Researcher: The target is an ECF-type RNA polymerase sigma factor from an Oceanospirillales bacterium: MINKIYIEYLLLKDDNESFQQVLSIIHPKLLSFAQGIVKDKSKSQDAVQESMMAITKGYSKLKDYRKFHLWIYQVTRNKCLDMIRKNHKYKNDCDLTSLEEMRAQKNDVDLQLDMMYLIKQLPHKQKNVIQLFYYDGFNIREIADILKTPEGSIKSLLFDARENLRQQIGE

The starting design is a 72-residue minibinder: SNMSSDELLDAAIYAAFPAQELPESDIVREGDELVLTDAAAERQAAFLHSKGVPGVSEADVRAIYAEALRSR

Folding the sequences together gives this model.
Amino acid sequence: MINKIYIEYLLLKDDNESFQQVLSIIHPKLLSFAQGIVKDKSKSQDAVQESMMAITKGYSKLKDYRKFHLWIYQVTRNKCLDMIRKNHKYKNDCDLTSLEEMRAQKNDVDLQLDMMYLIKQLPHKQKNVIQLFYYDGFNIREIADILKTPEGSIKSLLFDARENLRQQIGE
Amino acid sequence: SNMSSDELLDAAIYAAFPAQELPESDIVREGDELVLTDAAAERQAAFLHSKGVPGVSEADVRAIYAEALRSR
């Protein structure tokens, strides 16, 4: 779990070691988010690398480091969209392989017990909204700003995601 | 447990992501299962209470995280 206050402290220290620690903390969160947008694993890693470079160059211009937590997702989303524009072909190649791998994993695990597995099976928009709301602790307005999506749509995505997870648990 | 169906769902979702990142010092093996230490369970129960899951006990947290830790 990210400690938002600890990250803000590290940003105020403003030295190389503290900032490298910030990057190591945010990297897995940004990668998970990017994989929900850019389905190709290699391309999502590239998008996150570009995002972390942009974050490194731009974070000191933030007037309020409390905004850092939202801003890093905005930067990452923009890099993911840039990557999609460059590589439209990958949208079609990833879906079939992921579905087959998920089905094989179901046979090896007690399906009632593996919530992360069920979250990974959600439609990409629902998965990202679940991560931003439950893991990152953003409210509906903040998620709407990150995703450039109306608040009403964010509420609907959360409702749909919860119902999908509830049905999967009940099976 | 006194958790409603919605509280149980929320608790399970809240647990899924942290279980992937818990430090080994928060985890102890009991038989064939990985479970939270008492201190970690107390912290996670307080967290879930702050997130609108008021029916959660430390025992509930240990059970939920035991399930989430199996995928780790």

Where do they meet?

Modeller: Mostly along the binder's first helix. Its I13, A16 and F17 cover a largely hydrophobic target patch that includes M115, M116, I119, Y134, Y135 and L165, while its D6 and D10 form salt bridges at the target's R162 and R166 pair. All structures and outcomes here are computational estimates, not measurements.

Researcher: The first round is E21S. The binder's E21 lies against target Y135 and hydrogen-bonds to it. What does serine do?

Modeller: It comes out behind in the prediction. S21 makes no lasting target contact, and binder F47 loses touch with target M1. Serine is probably too short to reach the tyrosine.

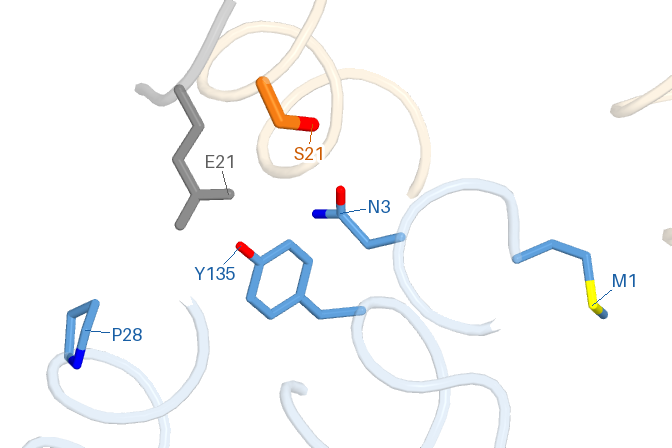
E21S, with the old side chain gray, the new one orange, and target residues including P28 and Y135 blue. Here and below, any dashes link polar atoms that lie close in one sampled model; the text follows the consensus of the predictions, so the two can differ.

Researcher: And E21M, replacing that same partner of Y135 with something longer than serine?

Modeller: The modelled interaction gets weaker. Methionine finds no stable partner either, suggesting that glutamate's polar end, beyond its length, holds the tyrosine.

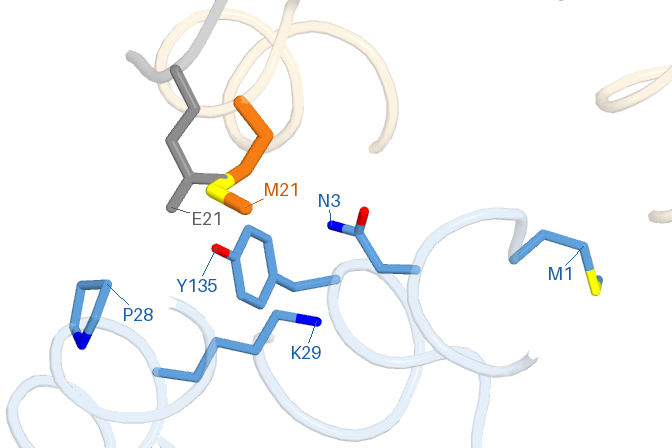
E21M near target P28, K29 and Y135.

Researcher: What about L9I/D10H? Binder L9 rests on target R162 and R166, while D10 hydrogen-bonds to Y134 and forms a salt bridge with R162.

Modeller: The pair outperforms the start in silico and becomes the parent sequence. I9 contacts target L165 and R166. H10 keeps the Y134 hydrogen bond and lies against Y134 and R162, without the salt bridge. Better packing may outweigh that loss, but neither edit can be credited alone.

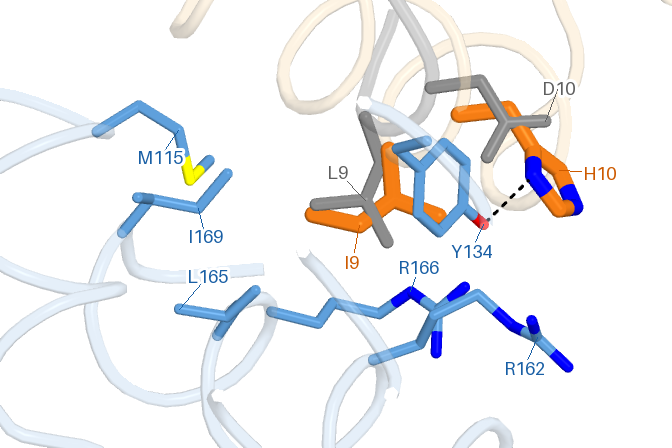
L9I/D10H with target Y134, R162, L165 and R166.

Researcher: With binder I9 against target L165 and R166, how does I9M fare?

Modeller: It falls behind in the prediction, although methionine touches both and adds R162. The contacts don't explain this; perhaps a flexible chain costs more to hold in place.

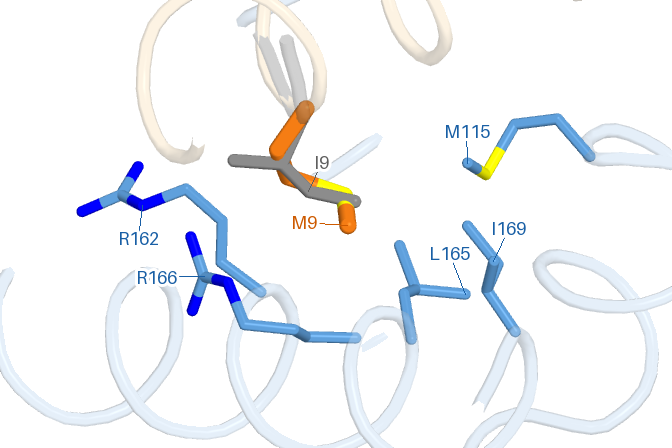
I9M beside target R162, L165 and R166.

Researcher: L8Q changes a first-helix residue with no persistent target contact. Does it matter?

Modeller: The variant underperforms in silico. Q8 doesn't engage the target either, so the cause may lie in the binder's own packing.

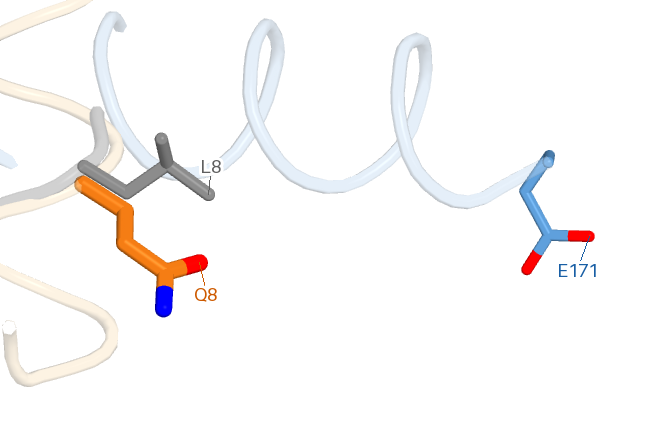
L8Q with target E171.

Researcher: Binder A16 sits against target M115 and M116. What happens with A16V?

Modeller: The modelled interaction weakens. Valine touches the same methionines, but binder S71 loses a hydrogen bond to target D114. The branched side chain may nudge the binder out of position.

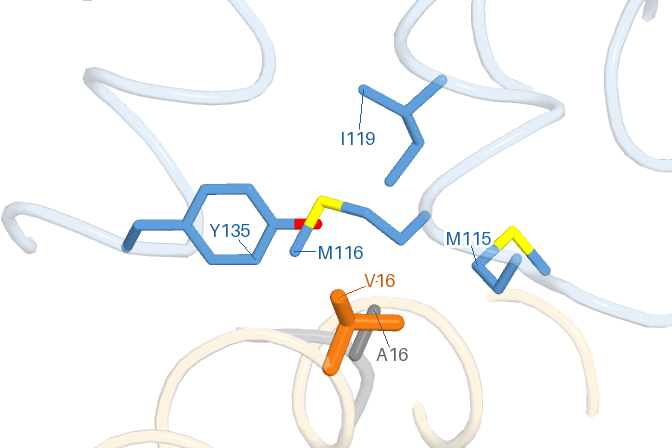
A16V facing target M115 and M116.

Researcher: The next round is I9L/Y14R. Binder I9 contacts target L165 and R166, and Y14 leans on target Y134. The result?

Modeller: It comes out far behind in the prediction, with no reliable placement on the target. The starting design accommodates leucine, so suspicion falls on arginine replacing an aromatic contact, but the edits aren't separated. The parent sequence stays.

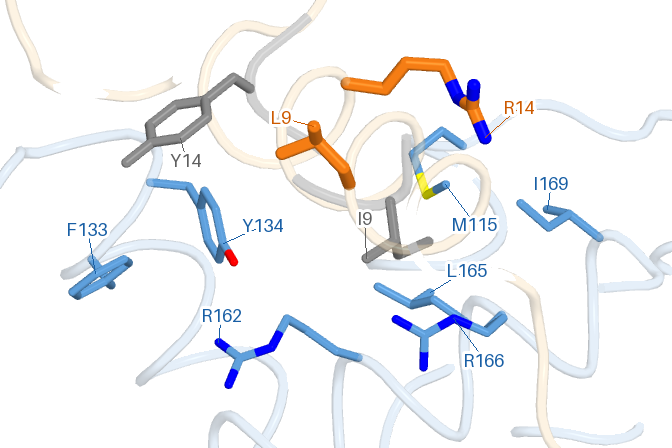
I9L/Y14R laid onto the earlier design's pose, with target Y134, L165 and R166.

Researcher: Binder A12 only grazes target M115. What does A12R do?

Modeller: The modelled interaction gets stronger, and the edit joins the parent sequence. R12 lies against target M115 and I169, its long hydrocarbon stem probably covering surface that alanine cannot reach.

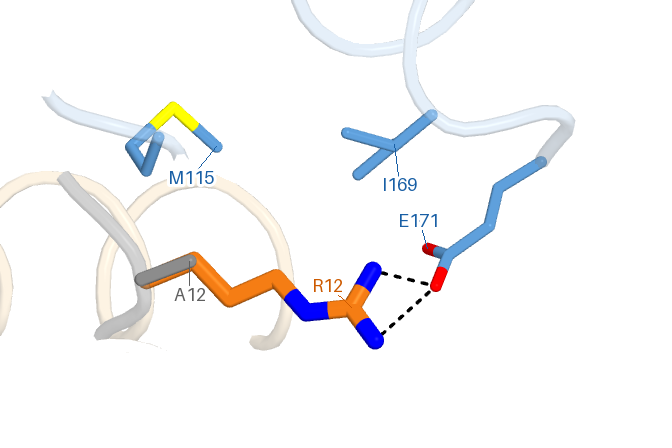
A12R with target M115, I169 and E171.

Researcher: And A16W, at the alanine facing target M115 and M116?

Modeller: It underperforms in silico. Tryptophan keeps those contacts and adds target D114, but binder R12 loses M115, and binder F17 loses I130 and Y134. Together with valine, this suggests that bulk here disturbs contacts elsewhere.

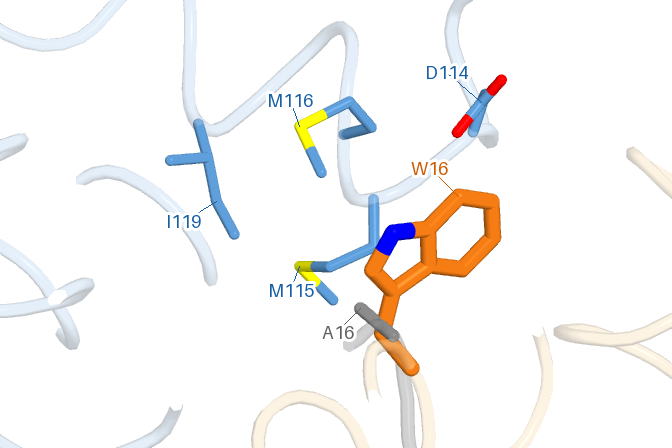
A16W beside target D114, M115 and M116.

Researcher: On the binder's third helix, S71 hydrogen-bonds to target D114. How about S71R?

Modeller: The prediction puts it behind the parent sequence. Arginine does form a salt bridge with D114, so the contacts offer no clear explanation.

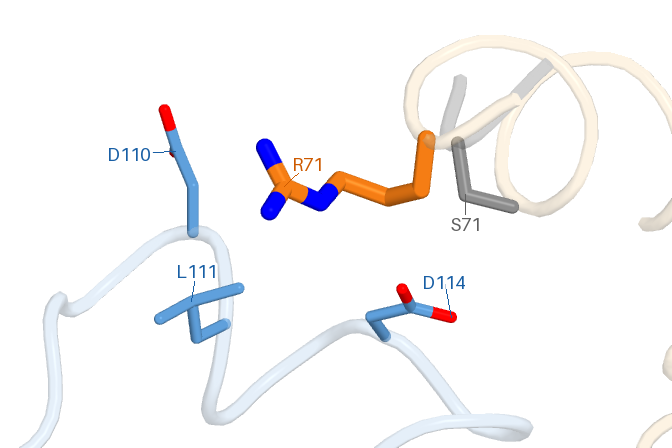
S71R near target D110, L111 and D114.

Researcher: What if S71E replaces that same partner of D114?

Modeller: The modelled interaction gets weaker. Glutamate brings its negative charge against D114, which probably repels it. Since both charges fall behind, a small neutral side chain may fit best.

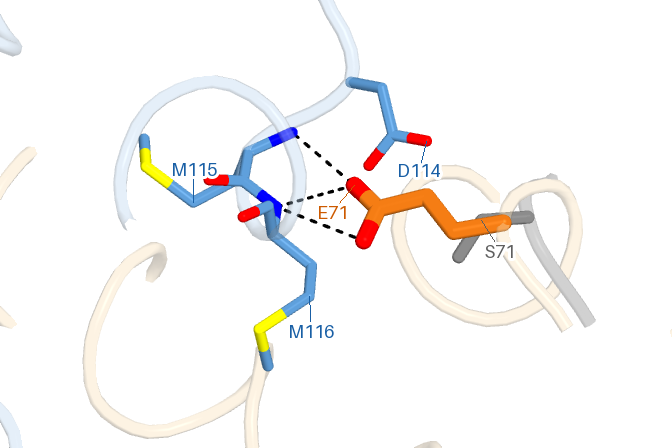
S71E near target D114, M115 and M116.

Researcher: Binder D6 forms a salt bridge with target R166. What follows from D6W?

Modeller: It underperforms by a wide margin in silico, and no trustworthy bound arrangement emerges. Losing the charge pair, adding a bulky ring, or both could be responsible.

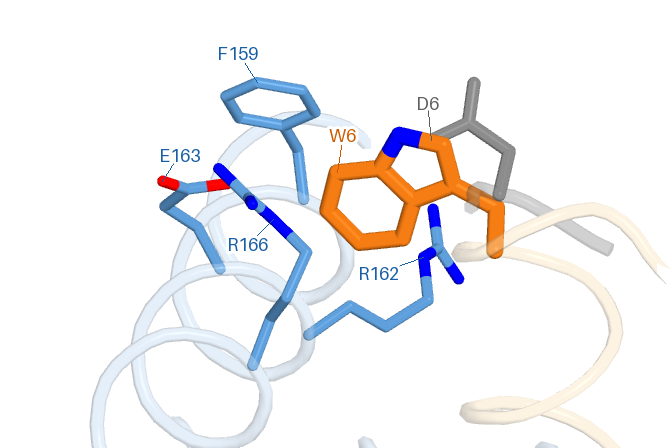
D6W with target F159, R162, E163 and R166.

Researcher: How does R12M compare, given that binder R12 contacts target M115 and I169?

Modeller: It comes out about level in the prediction, so R12 stays. Methionine touches the same residues, supporting the idea that reach matters more than charge here.

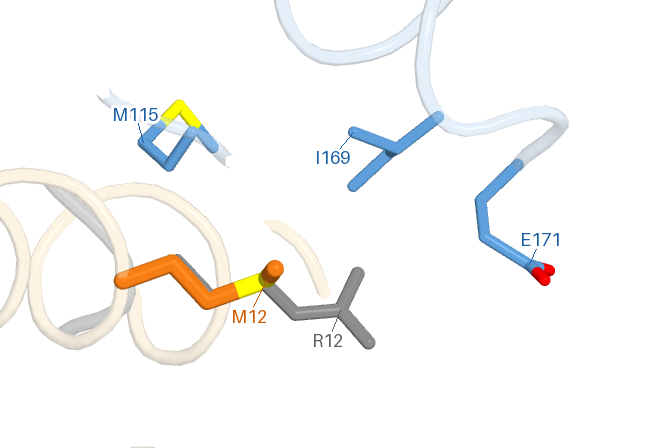
R12M beside target M115 and I169.

Researcher: Binder I13 nestles among target I130, Y134 and L165. What about I13V?

Modeller: The modelled interaction is essentially unchanged, and the parent sequence keeps I13. Valine retains I130 and Y134 and trades L165 for M115, so this patch seems to accept either branched side chain.

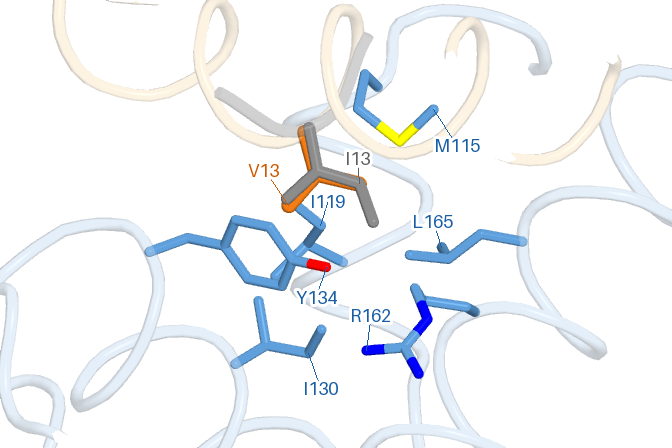
I13V among target M115, I130, Y134 and L165.

Researcher: Binder F17 touches target M116, I119, I130, Y134 and Y135. What does F17E do?

Modeller: It comes out ahead in the prediction and is kept. E17 forms a salt bridge with target K29 and rests against Y135. That tyrosine gains a hydrogen bond to the backbone of binder I13 and loses its contacts with binder E21. The new polar interactions plausibly more than repay the lost hydrophobic packing.

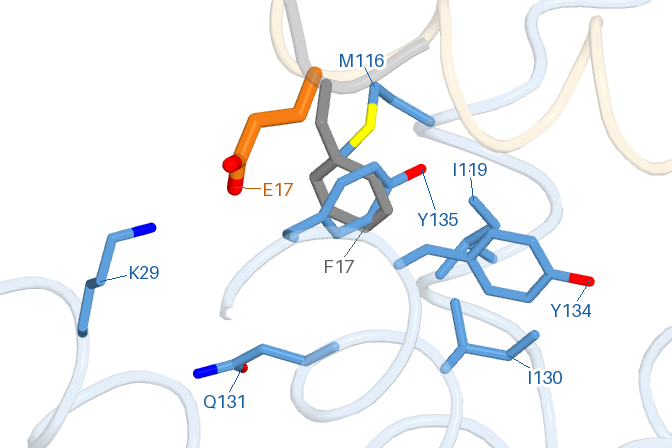
F17E with target K29, M116, I119, I130, Y134 and Y135.

Researcher: Which design is best overall?

Modeller: The one carrying L9I/D10H/A12R/F17E, which is far ahead of the start in the prediction: SNMSSDELIHARIYAAEPAQELPESDIVREGDELVLTDAAAERQAAFLHSKGVPGVSEADVRAIYAEALRSR

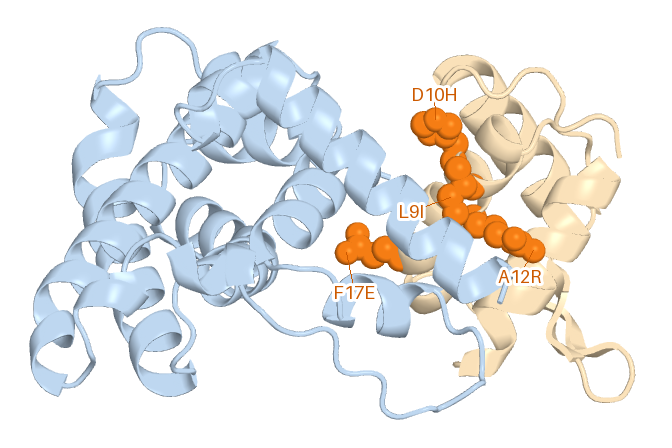
The final complex, with the target pale blue, the binder pale orange and the L9I/D10H/A12R/F17E side chains as orange spheres.

Researcher: So what does this target want from a binder?

Modeller: The predictions favor a helix with a hydrophobic middle and an acidic residue toward each end: binder D6 for target R166, and E17 for target K29. Binder S5 adds a hydrogen bond to R166.

Between those ends, they favor isoleucine over methionine at binder position 9, alongside H10 against target Y134 and R162. Position 12 suits a long side chain, arginine or methionine, reaching target M115 and I169, and position 13 takes isoleucine or valine. Binder Y14 seems worth keeping against Y134, though its role is not isolated. Small residues do best at binder positions 16 and 71: alanine against the target's methionines, and serine beside its D114.

The predictions disfavor bulk at 16, long charged side chains at 71, glutamine at 8 and especially tryptophan at 6. Serine and methionine also fall behind at 21, at least while F17 is present. Extra contacts alone do not ensure stronger predicted binding, so each edit is best judged by what happens across the whole interface.